# Mutating a nanobody against Thiomonas cytochrome c

Target, cytochrome c from Thiomonas: MTLLKSLSLTVAGVLFTVGMAQAAPSAAISAKFGVCFACHGVDGHAILPTYPNLAGQNKDYLVQTLREFRDGKRPNDVMGPMAKPLSNNDIDEVAMYFADIKPGKK

Starting nanobody (both chains numbered sequentially): QVQLQESGGGLVQPGGSLRLSCIASGRTDSIFLVGWFRQVPGKERTFVSGIDALVSITYYVNSVKGRFTISRDRAKNTVYLQMNSLKPEDTAVYYCAALLFDEPKFYWGQGTQVTVSS

This is the structural model for those sequences.
């Protein structure tokens, strides 16, 4: 009876290393969108439970919501003024940044 | 609650400078972000610059980078906006605002008028 018992432990070790994600925003993203991270976190995990986590949300939803805040169609006393200076290109870029973050980082 | 009092607005020629002040009172220990916003008649308030209360990281919109500097004096509970190289398009009412850790809303000052004209 051949026992391959030693290989089972290395699989657990491999899962350990796969779970360590390397995530850092580019200097360009930080220069443009640093104020967003003050509330939503650079990793899309909000600093307070009253702010939504943005990591891994659907890009089209983030684009629509940011446009609605900026344009006054979704009234919000915080996000309205914060979104107001954002161009359509800025909204697309920051929405993609947060949407591409994997929630929970497997 | 938090109260905010702006001062330092006025009339200035293009290329001139102004320094705005925002004095905070009340629950100032609960503030995590102070910002300057501006409003042109017929438009909504828009973010200009901000400073966090913990480590004093500063934020600016592109149109004011290199011209405006936000800073603070912790002992005076005061945030400043130094505005240099002022342009006619900087003409607006400037508002100070604060976010508190426990309330997801801005506390606003009353505003101070900045007018840049020849």
């Amino acid at each position: 009876m051949t026992l391959l018992k030693s290989l089972s432990l290395t699989v657990a070790g491999v899962l350990f290393t796969v779970g360590m994600a390397q995530a850092a925003p580019s200097a360009a993203i930080s220069a443009k969108f640093g104020v967003c991270f003050a509330c939503h976190g650079v990793d899309g995990h909000a600093i307070l439970p009253t702010y939504p986590n943005l990591a891994g949300q659907n890009k089209d939803y983030l684009v629509q919501t940011l446009r609605e805040f900026r344009d006054g169609k979704r009234p919000n006393d915080v996000m309205g003024p914060m979104a107001k200076p954002l161009s359509n290109n800025d909204i697309d870029e920051v929405a993609m940044y947060f949407a591409d973050i994997k929630p929970g980082k497997k | 609650q938090v109260q905010l009092q702006e001062s330092g607005g006025g009339l200035v020629q293009p290329g001139g400078s102004l320094r705005l002040s925002c004095i905070a009172s009340g629950r100032t220990d609960s503030i995590f972000l102070v910002g300057w916003f501006r409003q042109v008649p017929g438009k909504e308030r828009t973010f200009v610059s901000g400073i966090d209360a913990l480590v004093s990281i500063t934020y600016y919109v592109n149109s004011v980078k290199g011209r405006f500097t936000i800073s603070r004096d912790r002992a005076k509970n005061t945030v400043y906006l130094q505005m240099n190289s002022l342009k006619p398009e900087d003409t607006a009412v400037y508002y100070c605002a604060a976010l508190l850790f426990d309330e997801p809303k801005f506390y606003w000052g009353q505003g101070t008028q900045v007018t840049v004209s020849s």

All structures and changes in binding described here are computed, not measured.

## Variant 1

Problem: In the binder, Y59 (CDR2) rests on target G34, V35 and A38, and F106 (CDR3) on target V78 and M82. Which way does binding move with Y59K and F106L?

Solution: Sharply downward, in the prediction, with no reliable pose. Both nonpolar patches may need their aromatic cover.

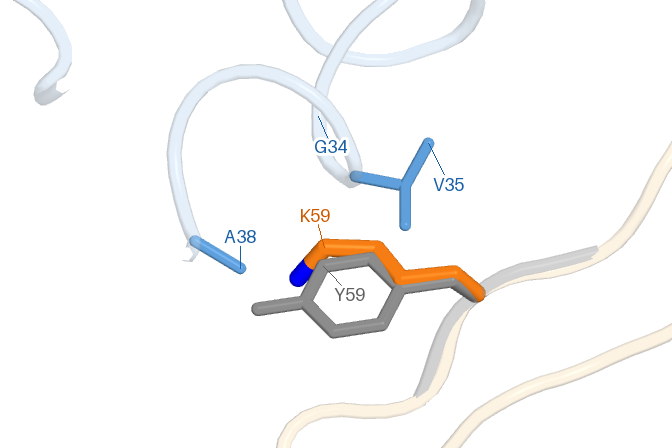
Y59K near target G34, V35 and A38, with old side chains gray, new ones orange and target residues blue. Here and below, any dashes link polar atoms that lie close in one sampled model; the description keeps to bonds found in a majority of the models.

## Variant 2

Problem: Binder F32 (CDR1) meets target C39, I47 and Y51, while F101 (CDR3) grazes target L48. Do F32Y and F101I, with Y59F and F106P, push affinity up or down?

Solution: Far down, by prediction, and placement becomes uncertain. Proline may distort CDR3, though any of the four could contribute.

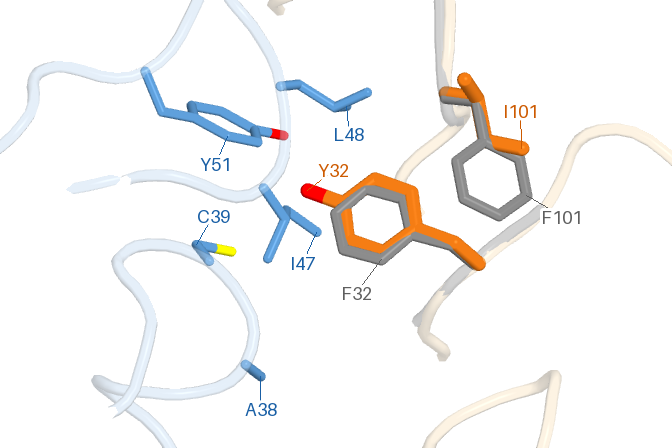
F32Y and F101I near target C39, I47, L48 and Y51.

## Variant 3

Problem: Binder K105 brushes target V78, which F106 covers. How do K105F and F106I affect recognition?

Solution: Predicted recognition suffers. The binder sits differently, with I106 against target A38 and I47 and F105 making no lasting contact. Isoleucine may be a poor substitute for the ring at V78 and M82.

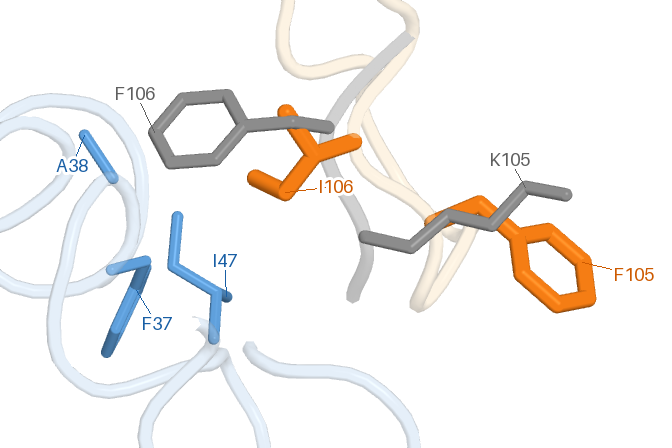
F106I and K105F near target F37, A38 and I47.

## Variant 4

Problem: Binder P104 (CDR3) lies against target T50, and F32 against C39, I47 and Y51. Would one anticipate weaker binding from F32E with P104V?

Solution: Yes, much weaker binding is expected, and no dependable pose emerges. Glutamate probably suits this largely nonpolar patch badly.

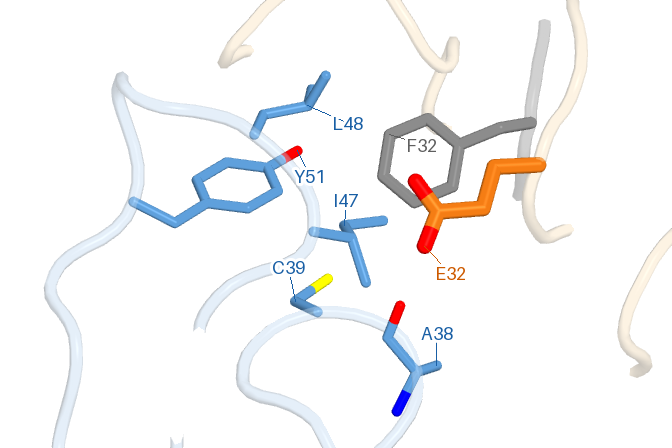
F32E near target C39, I47 and Y51.

## Variant 5

Problem: Y59R replaces the ring over target G34, V35 and A38, and P104G the proline at target T50. Is binding up, down or flat?

Solution: Steeply down in the model, which cannot settle on a pose. Arginine brings charge to a nonpolar surface, and glycine may loosen CDR3.

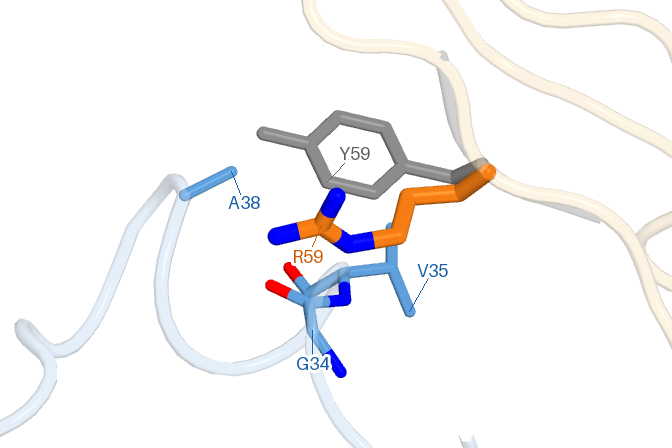
Y59R near target G34, V35 and A38.

## Variant 6

Problem: Binder L99 (CDR3) skims target C39, Y51 and V78, and P104 meets T50. What is the verdict on L99M with P104T?

Solution: Very unfavourable for predicted binding, with no trustworthy pose. Losing proline's backbone constraint may matter again.

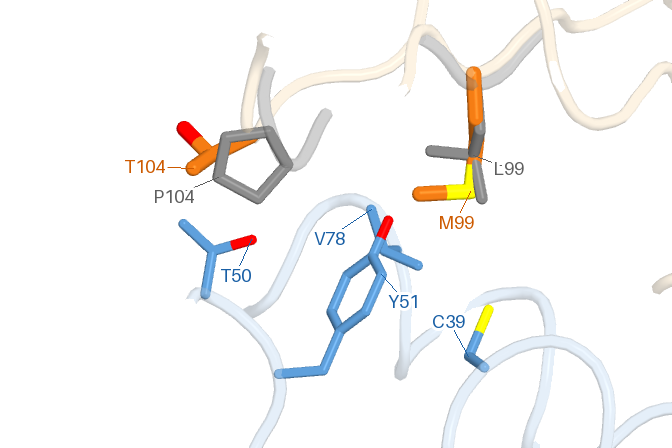
P104T and L99M near target C39, T50, Y51 and V78.

## Variant 7

Problem: F32H changes the ring at target C39, I47 and Y51, and F101D the ring grazing L48. In which direction does binding change?

Solution: Upward: predicted binding improves, and this becomes the working design. H32 keeps target I47 and hydrogen-bonds to the backbone of A38, while D101 still grazes L48. Histidine may help by combining a ring with polar atoms, but neither mutation is tested alone.

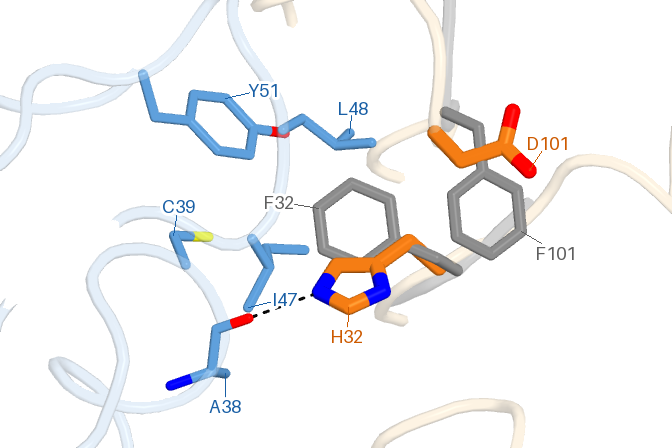
F32H and F101D near target A38, I47 and L48.

## Variant 8

Problem: Binder P104 now contacts target T50 and Y51, and L99 skims C39, Y51 and V78. Do L99F and P104G raise or lower affinity?

Solution: They lower predicted affinity greatly. F99 presses against target Y51 and V78, but G104 merely brushes V78. The new ring apparently cannot make up for the proline.

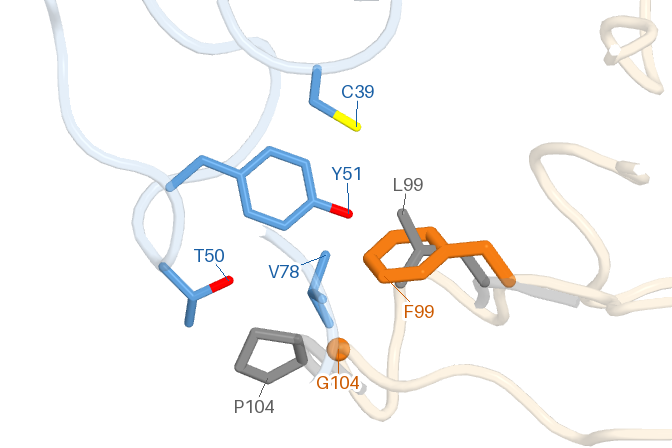
L99F and P104G near target T50, Y51 and V78.

## Variant 9

Problem: Binder V34 (CDR1) and D52, V55 and I57 (CDR2) make no lasting target contact. What do V34I, D52S, V55L and I57A do to recognition?

Solution: Modelled recognition improves, and all four join the working design. L55 reaches target A38 and S52 grazes it, while I34 and A57 stay clear. Binder H32 leaves A38 and I47 for L48 and Y51, hydrogen-bonding to Y51. Leucine's longer reach or this rearrangement may explain the gain.

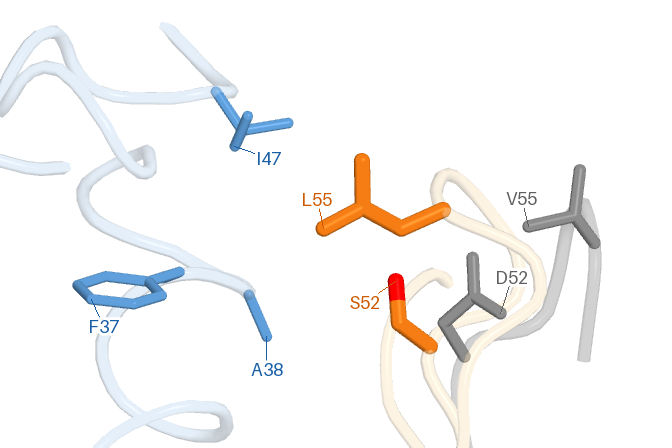
V55L and D52S near target F37, A38 and I47.

## Variant 10

Problem: Binder H32 holds target L48 and Y51, D101 now rests on L48, S52 grazes A38 and I34 makes no contact. Should H32F, I34V, S52N and D101F weaken binding?

Solution: Yes, far weaker binding is predicted. F32 returns to target C39, I47 and Y51 without the hydrogen bond, a plausible cost, and binder L55 loses its hold on A38. Positions 34, 52 and 101 keep similar contacts.

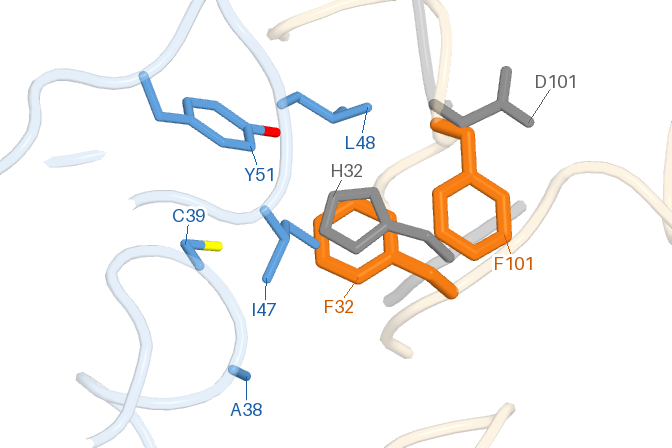
H32F and D101F near target C39, I47, L48 and Y51.

## Variant 11

Problem: H32F and D101Y alter two residues resting on target L48, with H32 also bonded to Y51. Up, down or flat?

Solution: Predicted binding is far down. Both rings meet L48, but position 32 loses Y51. Binder framework residues E44, F47 and V61 also lose, respectively, a salt bridge to target K84, a backbone hydrogen bond to P81 and contact with P85. The mutations may tilt the whole binder.

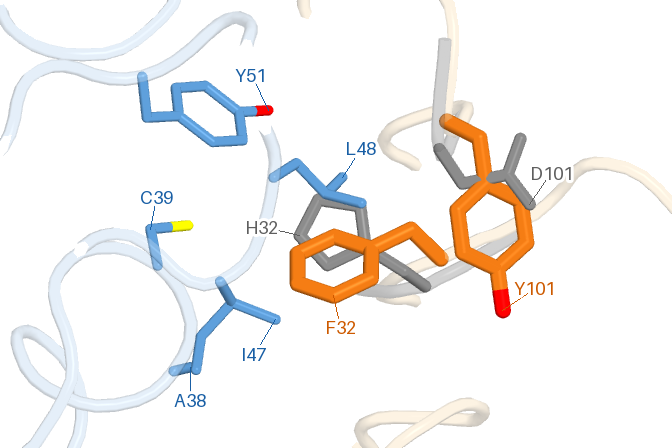
H32F and D101Y near target L48 and Y51.

## Variant 12

Problem: H32Q removes the ring at target L48 and Y51, and Y59R the ring at G34, V35 and A38. What is the verdict?

Solution: Strongly unfavourable in the prediction, with the pose unresolved. Y59R also appears in variant 5, so glutamine need not be responsible.

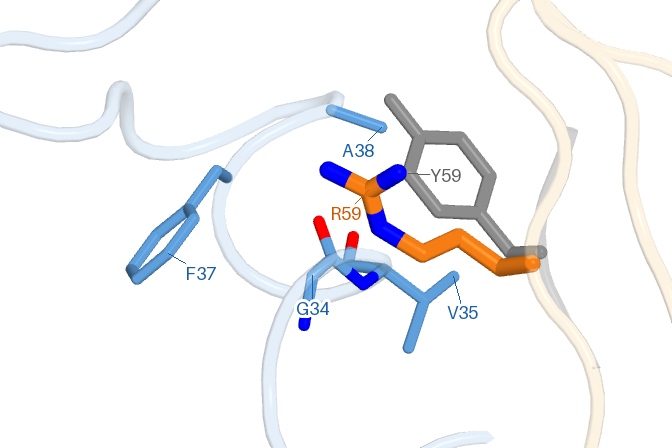
Y59R near target G34, V35 and A38.

## Variant 13

Problem: Binder L33 (CDR1) just reaches target A38, and E103 (CDR3) just reaches T50. Which way do L33F and E103Q move binding?

Solution: Upward, by prediction, and both enter the working design. F33 lies against target V35 and A38, Q103 skims T50 and Y51, and binder L55 eases off A38. The larger ring probably covers this nonpolar helix better, though removing a charge may also help.

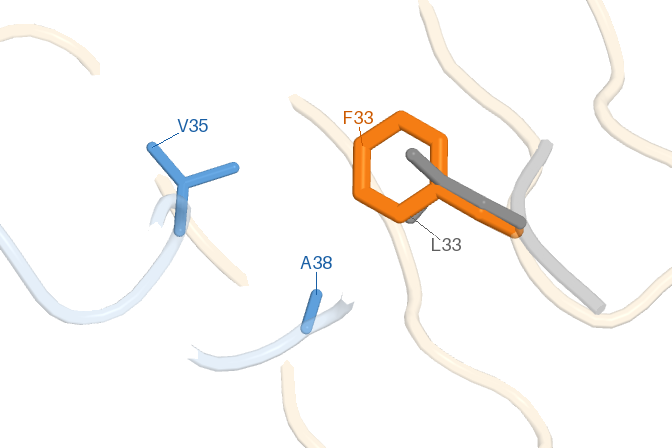
L33F near target V35 and A38.

## Variant 14

Problem: Binder Y59 still covers target G34, V35 and A38. F106 covers V78 and M82, and its backbone now hydrogen-bonds to target D77. Do Y59N and F106D push affinity up or down?

Solution: Far down, as computed, with no credible pose. Small polar residues likely leave both patches uncovered, and aspartate may repel D77.

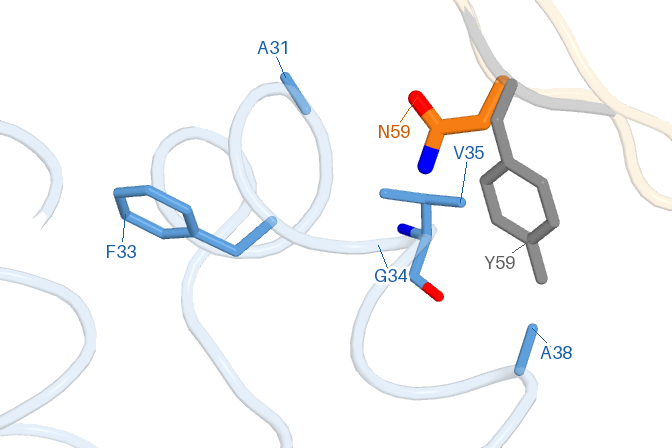
Y59N near target G34, V35 and A38.

## Variant 15

Problem: Binder F33 rests on target V35 and A38, and L55 brushes F37 and A38. How do F33L and L55E affect recognition?

Solution: Predicted recognition suffers badly. L33 only grazes V35, E55 loses contact, and binder H32 shifts from target L48 and Y51 back to A38 and I47. Weaker nonpolar cover around A38 is a likely cause.

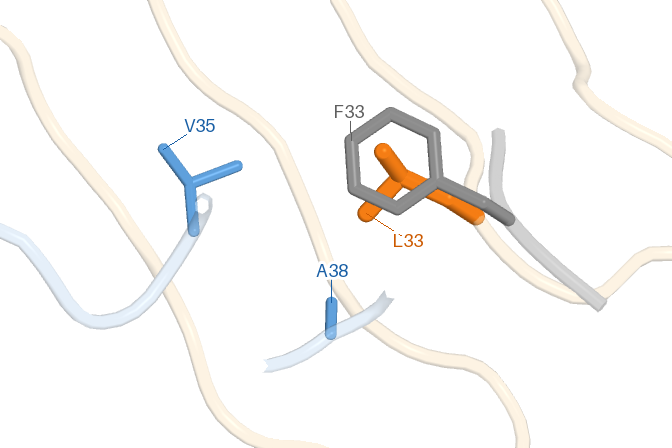
F33L near target V35 and A38.

## Variant 16

Problem: Binder L100 grazes target Y51, D101 meets L48, K105 brushes V78, and F106 holds D77, V78 and M82. Would L100E, D101G, K105A and F106L be expected to weaken binding?

Solution: Yes, a large loss is expected, and no firm pose appears. So much change may reshape CDR3, besides removing the F106 ring.

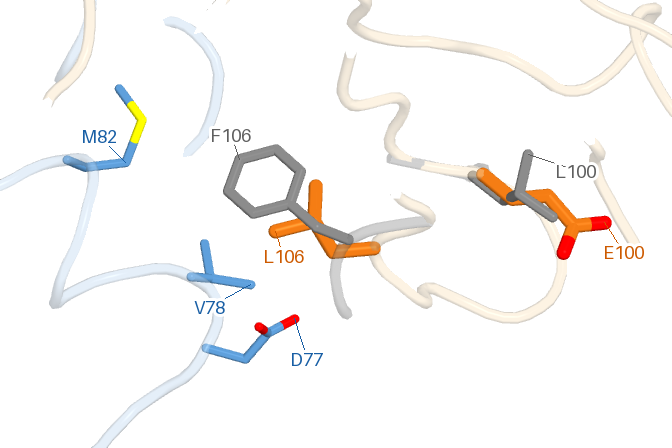
F106L and L100E near target D77, V78 and M82.

## Variant 17

Problem: Binder S52 grazes target A38, L99 skims C39, Y51 and V78, D101 meets L48, and F106 holds D77, V78 and M82. With S52G, L99M, D101N and F106S, is binding up, down or flat?

Solution: Heavily down in the model. G52 loses contact and S106 only brushes target D77 and V78. M99 meets V78, N101 keeps L48, and binder H32 and F33 add I47 and M82, respectively. These gains apparently cannot replace the F106 ring.

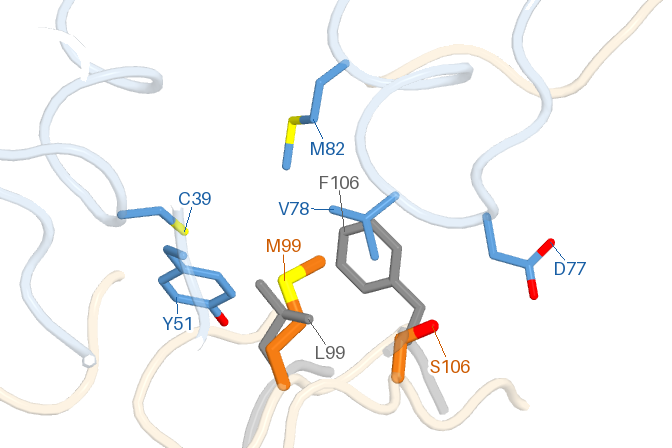
F106S and L99M near target D77, V78 and M82.

## Variant 18

Problem: S52K changes the serine grazing target A38, and P104F the proline against T50 and Y51. What is the verdict?

Solution: Highly unfavourable for computed binding, with no convincing pose. Either bulky replacement may crowd the interface.

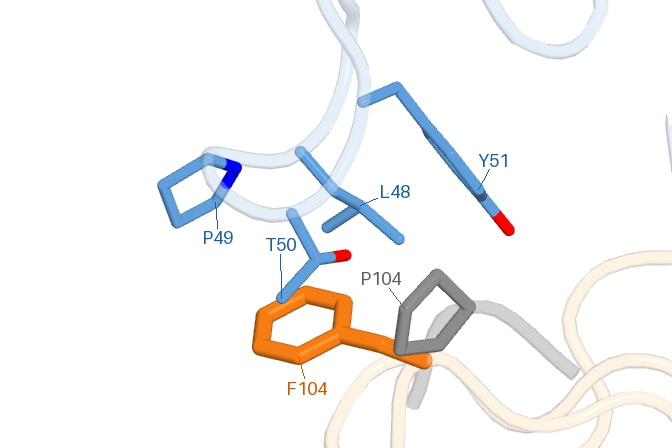
P104F near target L48, T50 and Y51.

## What the target wants

The best design is variant 13, carrying F32H, L33F, V34I, D52S, V55L, I57A, F101D and E103Q. It has a confidently modelled interface and is predicted to bind far better than the starting nanobody.

Final sequence: QVQLQESGGGLVQPGGSLRLSCIASGRTDSIHFIGWFRQVPGKERTFVSGISALLSATYYVNSVKGRFTISRDRAKNTVYLQMNSLKPEDTAVYYCAALLDDQPKFYWGQGTQVTVSS

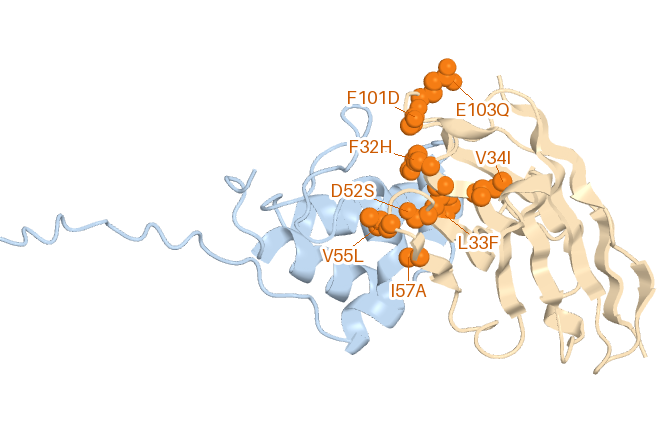
The final complex, with the target pale blue, the binder pale orange and the changed side chains as orange spheres.

The predictions favor aromatic cover of the target's nonpolar helical surfaces: binder F33 and Y59 around V35 and A38, and F106 over V78 and M82. At the target's loop, they favor binder H32 hydrogen-bonding to Y51, D101 beside L48, and a rigid P104 against T50 and Y51.

The unmutated framework supplies the rest. Binder F37, F47 and W108 gather around target P81 and M82, E44 pairs with K84, V61 meets P85, and K65 bonds to the backbone of A31.

The predictions argue against replacing binder Y59, P104 or F106, placing charge against the nonpolar patches, or restoring aromatic rings at both 32 and 101 in place of histidine and aspartate. Every variant combines mutations, so the preference at any single position remains an inference.